The target is a BON domain-containing protein from the Terrabacteria group.

Target sequence: MPNPRRLYTIRIAGRLGATALSAFPSMACELRGSETVLTGRLEDRSALFGVLAQIEALDLDLVELRCVGSRARSPESGHDHSPDCG

Starting antibody Fv, numbered sequentially along each chain: VH: EVKLEESGGGLVQPGGSMKLSCVASGFELYVFAVNWVRQSPEKGLDWVAEIQPKEKGGVTHYAESVKGRFTISRDDSKNSVYLQMNNLRPEDTGIYYCTPSKMLPSYWGQGTLVTVSA VL: DVVMTQTPLSLPVSLGDQASISCRSSQSLLNSRGNNRLHWFLQKPGQSPKLLIYKASNRFSGVPERFSGSGSGTDFTLKISRVEAEDLGVYFCSQDLQLPYTFGGGTKLEIK

Predicted structure:
């Protein structure tokens, strides 16, 4: 089993308003041009699919999902390294 | 960085079989439903099959023109999706692309050419 | 099945012209959230399709402002305000509201 807490970056098309963002309380939000980027550490695959289900329920459009734990400018850089999204 | 790569195409006689592969790099395919879409001069873009994430039941769907002949499958440990094509017909000729669905179809591979000719 | 009808099939232009491409669906593409599940792609020669416009009117990241999409329900239009050489190729509309997912027949944008 991989490390259960991974840093995910999720790009969503469009600029989400406060109401839509309230559906993602465990994720930090950055508006980036015409997109919204959600970033957060998720406990396991089930937590990830919970976020994805919310994206689908709101009819939001997922542009990209990246696992960025060891490569996303992590403050604890120097871990055993490789980005592990498998 | 992020890409999909299709492979396994080639020349095959009618009635033959072929297996196509789609391998994702730079992202995890297991979160996505994945489609095969084909393109030919006669029909343009033509949806072929879809497989949902295993977390959502792994449900498969097929275009009527390929139902019973094609089987879509996934191996998330290899970050891959496959299309087994049996009893091939000349009208199956085309460039086959894999692309995620249920999300914006923003990634398409380069495609793999399947030619079914006597 | 949702039938997608594009017109014209071929659209010859001079560089700098405005271009307008129509896509009609055999049934409404509005979903329960009020979004039109209609998307536009450009396929340049020798390349795979690339997303331009999603949900009828939203430009995908990196798509120039000269591209705009409009329409709702069953009637949709893609406009290019000033055609550039990099815009040449085949344009497709598609729907992903319901299976089977279906595509328009394509519009080839080419030089007069």
């Amino acid at each position: 089993m991989p490390n259960p807490r991974r840093l995910y970056t999720i790009r969503i098309a469009g600029r989400l308003g406060a109401t839509a963002l309230s559906a993602f309380p465990s994720m930090a939000c950055e508006l980036r041009g015409s997109e919204t980027v959600l970033t957060g550490r998720l406990e396991d695959r089930s937590a990830l699919f919970g976020v994805l289900a919310q994206i689908e329920a709101l009819d939001l459009d997922l542009v990209e999902l990246r696992c960025v734990g060891s490569r996303a400018r992590s403050p604890e850089s120097g871990h055993d390294h490789s980005p592990d999204c498998g | 960085e992020v890409k999909l790569e299709e492979s396994g195409g080639g020349l095959v006689q009618p009635g033959g079989s072929m297996k196509l592969s789609c391998v994702a790099s730079g992202f995890e395919l297991y979160v996505f439903a994945v489609n095969w879409v084909r393109q030919s001069p006669e029909k343009g873009l033509d949806w072929v099959a879809e497989i949902q994430p295993k977390e959502k039941g792994g449900v498969t769907h097929y275009a009527e023109s390929v139902k019973g002949r094609f089987t879509i499958s996934r191996d998330d440990s290899k970050n891959s999706v496959y299309l087994q094509m049996n009893n091939l017909r000349p009208e199956d000729t085309g460039i086959y692309y894999c692309t995620p669905s249920k999300m914006l179809p923003s990634y398409w591979g380069q495609g793999t050419l399947v030619t079914v000719s006597a | 099945d949702v039938v997608m009808t594009q017109t014209p099939l071929s659209l010859p232009v001079s560089l700098g012209d405005q271009a307008s491409i129509s896509c009609r669906s055999s049934q409404s593409l509005l979903n329960s959230r009020g979004n039109n599940r209609l998307h536009w792609f450009l396929q340049k020669p020798g390349q795979s399709p690339k997303l331009l416009i999603y949900k009828a009117s939203n430009r995908f990241s990196g798509v120039p402002e000269r591209f705009s999409g409009s329409g709702s329900g069953t009637d949709f239009t893609l406009k290019i305000s000033r055609v550039e050489a990099e815009d040449l190729g085949v344009y497709f509309c598609s729907q992903d509201l319901q299976l089977p997912y279906t595509f328009g027949g394509g519009t080839k944008l080419e030089i007069k």

Every structure and effect described here is computed, not measured.

## Mutant 1: VH p.Phe27Met / VL p.Tyr54Asn

VH Phe27 grazes target Leu65, while VL Tyr54 rests against target Ala13 and hydrogen-bonds to the Gly14 backbone. Predicted affinity increases, making this the best design so far.

Met27 brushes target Val63 to Leu65, and Asn54 hydrogen-bonds to target Asp61, which loses its salt bridge with VL Lys55. New packing of VH Phe32 against target Val63 and Glu64 may contribute to the gain.

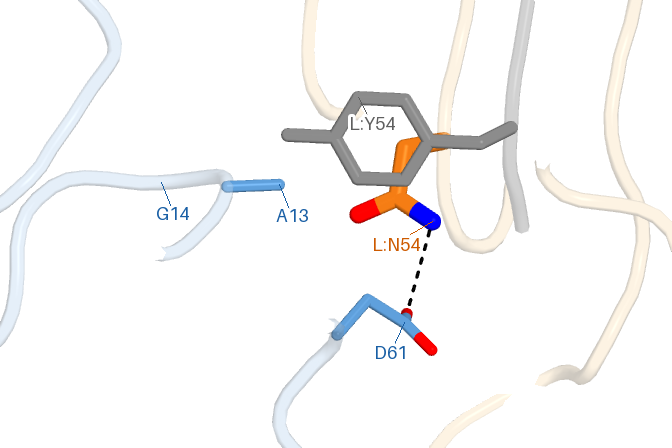
VL p.Tyr54Asn near target Ala13, Gly14 and Asp61, with the old side chain gray, the new orange and the target blue. Dashes in these pictures mark polar contacts in a single prediction; some don't hold up in repeat predictions, and the text doesn't count them.

## Mutant 2: VH p.Ser101Thr/p.Leu104Arg / VL p.Asn35Leu

In CDR-H3, Ser101 hydrogen-bonds to the target's Leu62 backbone and Leu104 contacts its Asp61. VL Asn35 hydrogen-bonds to target Asp59. The mutant ranks far worse and is dropped.

Thr101 has no stable contact, Arg104 only grazes target Leu62, and Leu35 merely leans on Asp59. Losing both hydrogen bonds and the Leu104 packing probably matters.

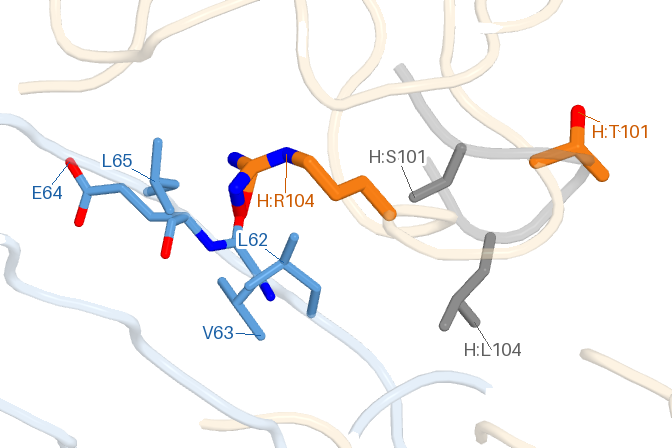
VH p.Ser101Thr/p.Leu104Arg near target Leu62 to Leu65, with the old binder overlaid on the new pose.

## Mutant 3: VH p.Gly26Leu/p.Val31Ile

In CDR-H1, Gly26 skims target Glu64 and Arg66, and Val31 sits against target Phe49, Leu52 and Leu65. The pair is expected to hurt binding.

Leu26 finds no lasting partner, Ile31 trades Phe49 for target Leu48, and VH Phe32 leaves target Val63 and Glu64. The added bulk may unsettle the loop.

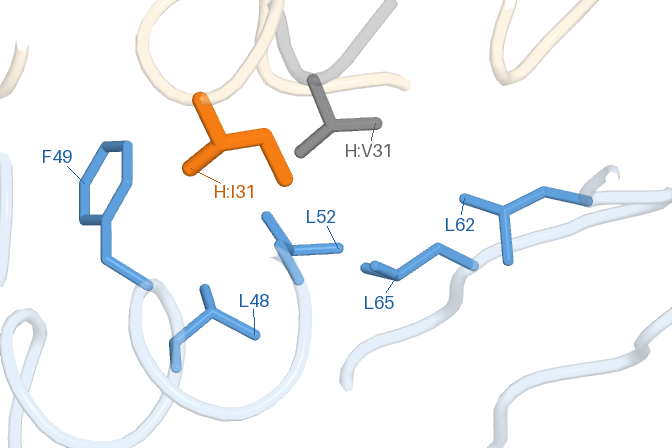
VH p.Val31Ile among target Leu48, Phe49, Leu52 and Leu65.

## Mutant 4: VH p.Tyr30Phe/p.Val31Ile / VL p.Ser61Arg

VH Tyr30 covers the target's helical Arg45, Leu48 and Phe49, beside the hydrophobic contacts of VH Val31. VL Ser61 touches target Glu35. Predicted affinity decreases.

Phe30 loses Leu48, while Ile31 keeps valine's partners. Arg61 forms a salt bridge with Glu35 but approaches target Arg11, which loses its hydrogen bond to VH Tyr107. Charge repulsion may outweigh the new bridge.

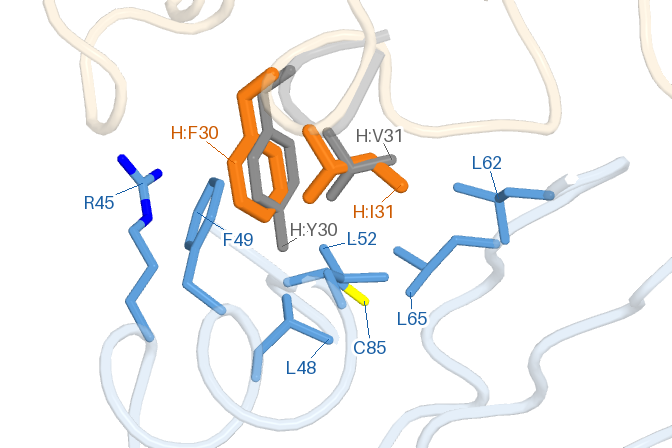
VH p.Tyr30Phe/p.Val31Ile with target Arg45, Leu48, Phe49 and Leu52.

## Mutant 5: VH p.Tyr30Asn/p.Lys56Arg / VL p.Arg37Tyr

VH Tyr30 lies on the helix, VH Lys56 pairs with target Glu56, and VL Arg37 pairs with target Asp59 and Asp61. These mutations are predicted to diminish binding sharply.

The pose shifts, though Arg56 preserves its salt bridge. Asn30 hydrogen-bonds to target Arg45 but abandons Leu48 and Phe49, and neutral Tyr37 hydrogen-bonds to Asp59. Lost hydrophobic cover and altered charge pairing are plausible causes.

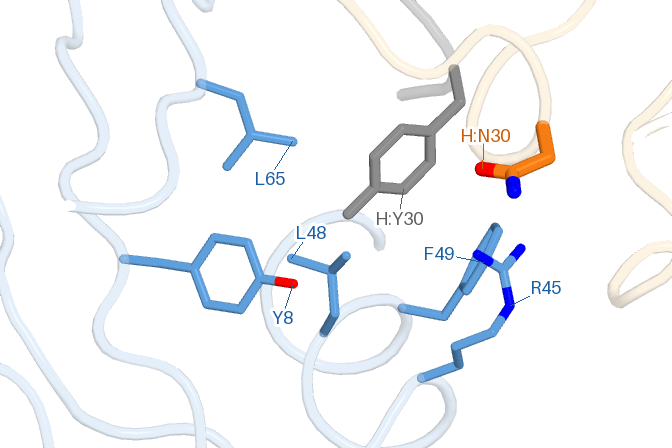
VH p.Tyr30Asn beside target Arg45, Leu48 and Phe49.

## Mutant 6: VH p.Gly26Gln/p.Glu28Arg/p.Tyr30Thr

VH Gly26 lies near target Arg66, VH Glu28 shares packing and a backbone hydrogen bond with target Leu65, and VH Tyr30 covers the helix. A large decrease in predicted affinity follows.

The Gln26 backbone bonds to Arg66, but Arg28 moves to target Asp84 and Gly86, and Thr30 hardly reaches the target. The loop appears to lose its anchors.

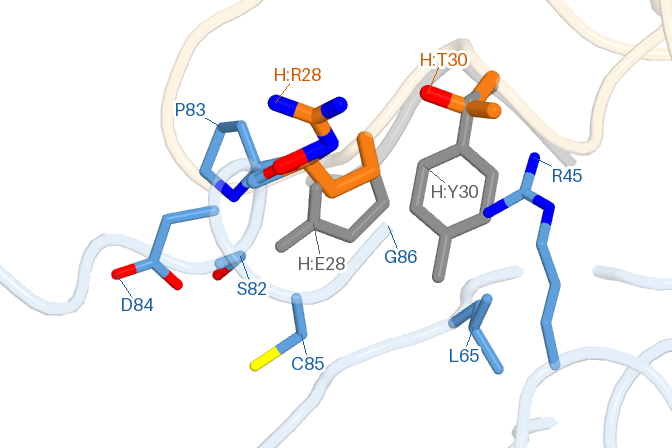
VH p.Glu28Arg/p.Tyr30Thr with target Arg45, Leu65, Asp84 and Gly86.

## Mutant 7: VH p.Glu28Pro/p.Tyr30Phe / VL p.Asn54Tyr

VH Glu28 holds target Leu65, VH Tyr30 meets the helix, and VL Asn54 hydrogen-bonds to target Asp61. This combination ranks better and is carried forward.

Pro28 nestles against target Leu65 and Cys85, Phe30 keeps the helix contacts, and the restored Tyr54 leans on Asp61. VH Val2 now reaches target Glu64 and Arg66, and VH Gly26 pairs backbones with target Cys67. Proline may stiffen the loop favorably, although its effect is not isolated.

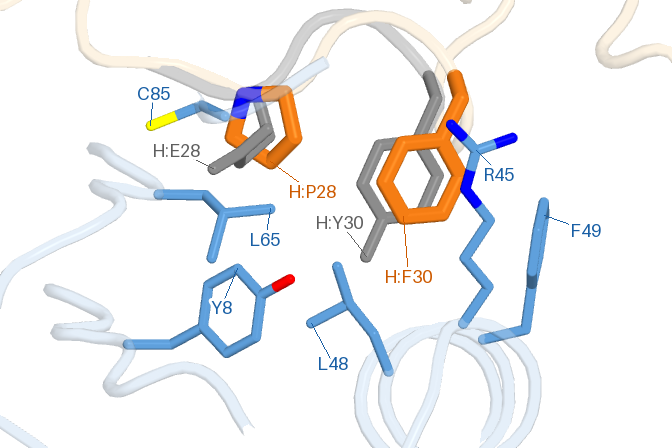
VH p.Glu28Pro/p.Tyr30Phe near target Arg45, Phe49, Leu65 and Cys85, with the old binder overlaid.

## Mutant 8: VH p.Pro28Glu/p.Phe30Ser / VL p.Tyr54Leu

VH Pro28 touches target Leu65 and Cys85, VH Phe30 the helix, and VL Tyr54 target Asp61. Replacing them is expected to hurt.

In a shifted pose, Glu28 forms a salt bridge and Ser30 a hydrogen bond with target Arg45, while Leu54 stays on Asp61. The VH Val2 and Gly26 contacts vanish. Polar links seem a poor exchange for the lost packing.

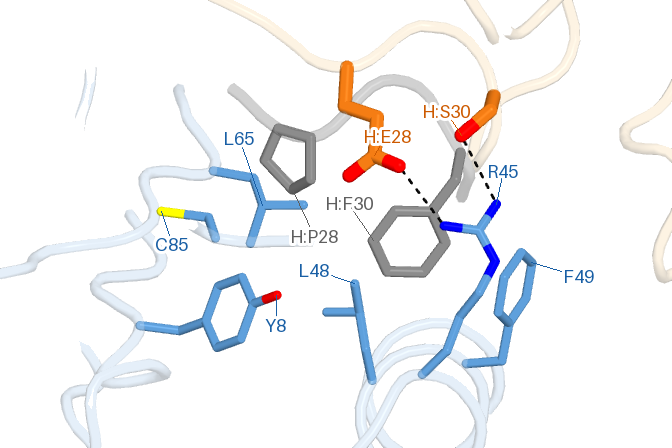
VH p.Pro28Glu/p.Phe30Ser with target Arg45, Phe49, Leu65 and Cys85.

## Mutant 9: VH p.Phe30Leu / VL p.Phe60Tyr

VH Phe30 spans target Arg45, Leu48 and Phe49, and VL Phe60 contacts target Val63. Predicted affinity decreases steeply.

Tyr60 adds a hydrogen bond to the Val63 backbone, but Leu30 retains only Phe49, and VH Val2 and Gly26 disengage. Hydrophobicity alone seems insufficient at VH position 30.

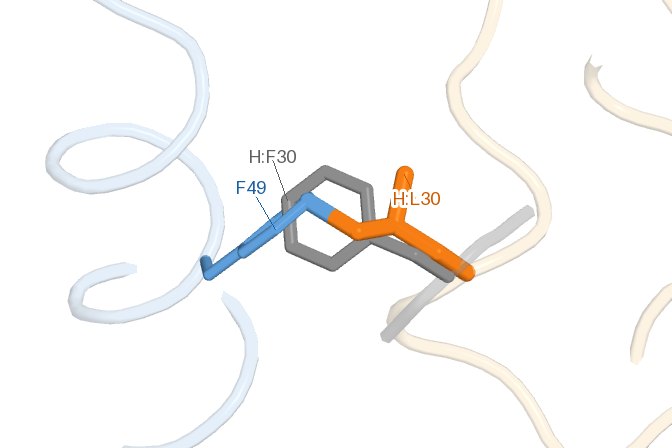
VH p.Phe30Leu beside target Phe49, with the old binder overlaid.

## Mutant 10: VH p.Val31Ile/p.Lys102Gly/p.Leu104Ile

VH Val31 contacts target Leu48, Phe49 and Leu52, and VH Lys102 forms a salt bridge with target Glu56. VH Leu104 touches target Asp61 and pairs backbones with Leu62. The set is predicted to boost binding and becomes the best design so far.

Ile31 keeps the same partners, and Gly102 gives up the bridge. Ile104 retains leucine's contacts and adds packing with target Leu62 and Val63, a possible source of the gain. Ile31 also appears in two poorer mutants, so its own value is uncertain.

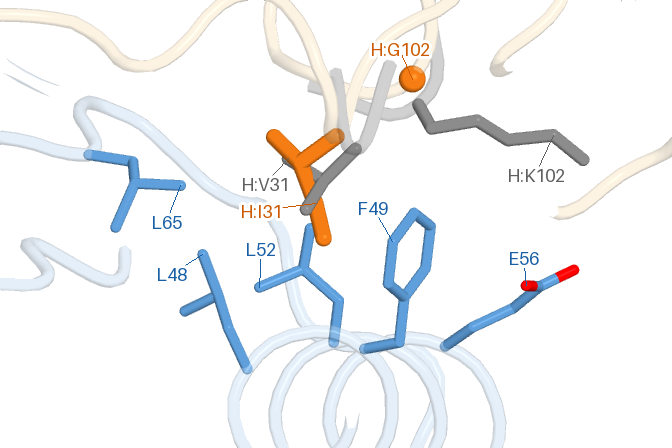
VH p.Val31Ile/p.Lys102Gly with target Leu48, Phe49, Leu52 and Glu56.

## Mutant 11: VH p.Tyr107Phe / VL p.Asn35Gly/p.Phe60Leu

VH Tyr107 and VL Asn35 hydrogen-bond to target Glu64 and Asp59 respectively, and VL Phe60 touches target Val63. Predicted affinity is essentially unchanged, and the mutations are not kept.

Phe107 still lies against Glu64, but both hydrogen bonds and the Val63 contact disappear. They may contribute little, perhaps because water can satisfy the polar groups.

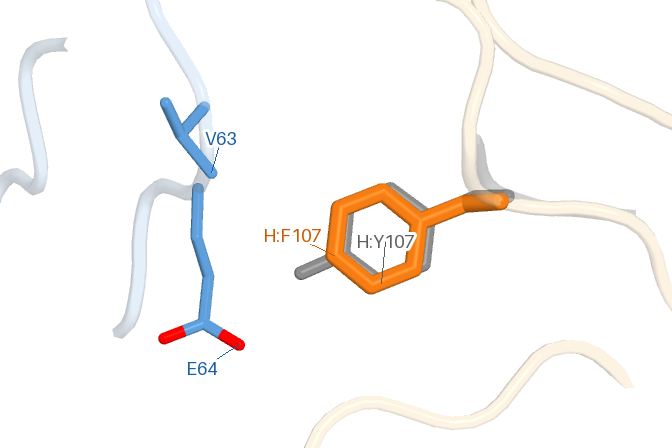
VH p.Tyr107Phe beside target Val63 and Glu64.

## Mutant 12: VH p.Phe30His/p.Pro53Leu

VH Phe30 and Pro53 both contact target Phe49, with Phe30 also reaching target Arg45, Leu48 and Gly86. The result ranks much worse.

The antibody adopts a different pose, with His30 disengaged and Leu53 on target Glu56. Disturbing two partners of Phe49 probably removes an anchor.

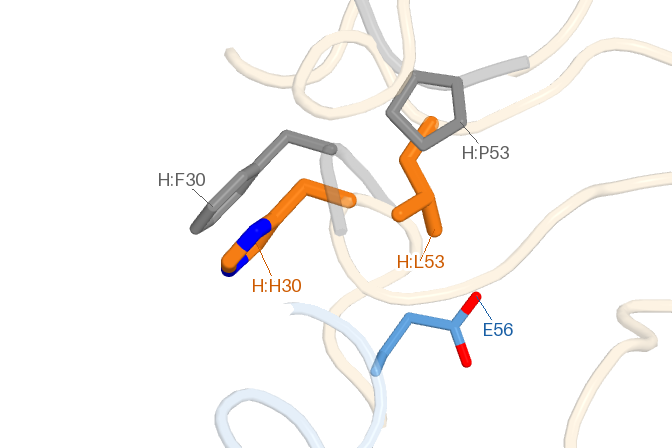
VH p.Phe30His/p.Pro53Leu and target Glu56, with the old binder overlaid.

## Mutant 13: VH p.Ile104Phe / VL p.Tyr54Phe

VH Ile104 fits against target Asp61 to Val63, and VL Tyr54 also touches Asp61. The pair is expected to hurt binding badly.

Phe54 preserves its contact, whereas Phe104 only skims the target and loses the backbone bond to its Leu62. The ring may be too bulky for the backbones to meet.

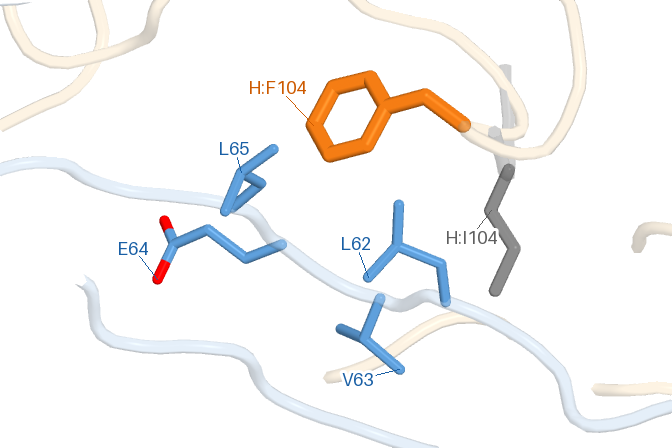
VH p.Ile104Phe near target Leu62 to Leu65, with the old binder overlaid.

## Mutant 14: VH p.Lys56Ser/p.Ser106Asn / VL p.Ser61Asn

VH Lys56 now rests on target Phe49. VH Ser106 brushes target Val63, and VL Ser61 target Arg11 and Glu35. The mutations are predicted to diminish binding.

Ser56 loses contact, Asn106 hydrogen-bonds to the Val63 backbone, and Asn61 remains peripheral. Reduced cover of Phe49 may outweigh the added bond.

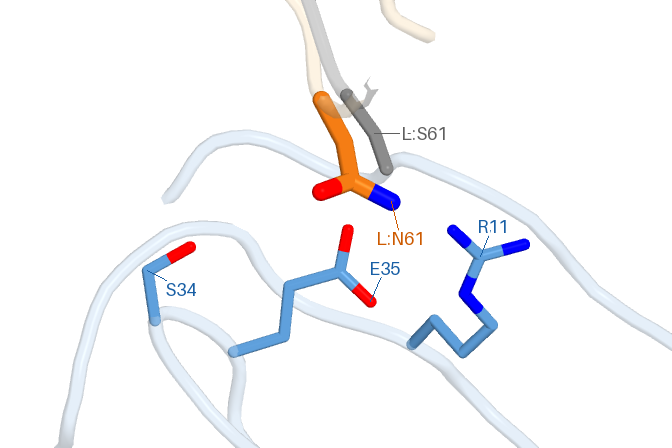
VL p.Ser61Asn near target Arg11, Ser34 and Glu35.

## Mutant 15: VH p.Phe30Ile / VL p.Arg33Lys

VH Phe30 covers the helix and target Gly86, while VL Arg33 hydrogen-bonds to the backbone of target Glu56 and Ala57. This mutant ranks worse.

Ile30 retains only target Arg45, and Lys33 loses the Ala57 bond. An aliphatic side chain again seems unable to replace the ring, though either mutation could contribute.

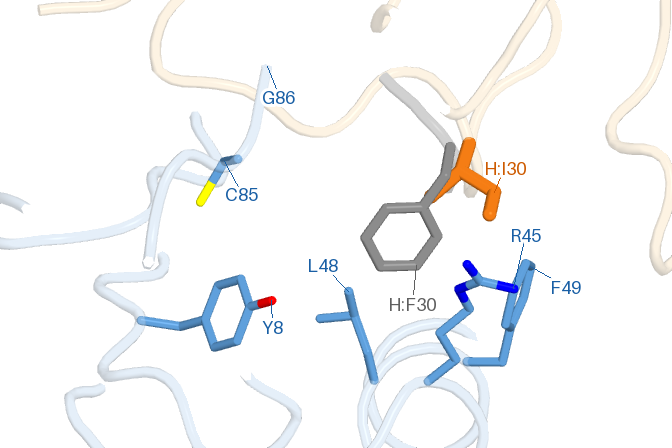
VH p.Phe30Ile with target Arg45, Leu48, Phe49 and Gly86.

## What the predictions favor

Mutant 10 is the best overall and ranks far better than the start. It carries VH p.Phe27Met/p.Glu28Pro/p.Tyr30Phe/p.Val31Ile/p.Lys102Gly/p.Leu104Ile with the original VL, and its interface is confidently predicted.

Final design: VH: EVKLEESGGGLVQPGGSMKLSCVASGMPLFIFAVNWVRQSPEKGLDWVAEIQPKEKGGVTHYAESVKGRFTISRDDSKNSVYLQMNNLRPEDTGIYYCTPSGMIPSYWGQGTLVTVSA VL: DVVMTQTPLSLPVSLGDQASISCRSSQSLLNSRGNNRLHWFLQKPGQSPKLLIYKASNRFSGVPERFSGSGSGTDFTLKISRVEAEDLGVYFCSQDLQLPYTFGGGTKLEIK

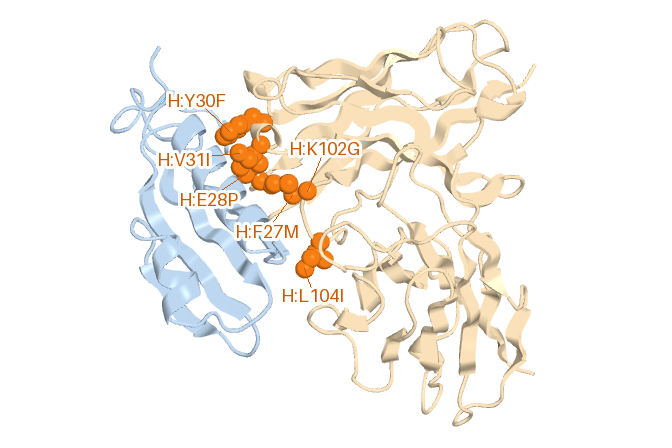
The final complex, with the target pale blue, the binder pale orange and side chains that differ from the start as orange spheres.

Because mutations always come in groups, individual preferences are inferences. The predictions favor hydrophobic cover of target Leu48, Phe49 and Leu52, supplied by VH Phe30, Ile31 and Phe32, with VH Pro53, Glu55 and Lys56 also around Phe49. VH position 30 appears to need phenylalanine or tyrosine, since every mutant with anything else there ranks worse.

They also favor close backbone pairing: VH Gly26 with target Cys67, possibly aided by VH Pro28, and a branched aliphatic residue at VH position 104 with target Leu62. VL Arg33 and Lys55 place positive charge beside the target's acidic Asp59 and Asp61, whereas the hydrogen bonds of VL Asn35 and VH Tyr107 look dispensable.

The predictions argue against small, aliphatic or histidine side chains at VH position 30, arginine or phenylalanine at VH position 104, positive charge near target Arg11, and trading hydrophobic packing for an extra polar contact.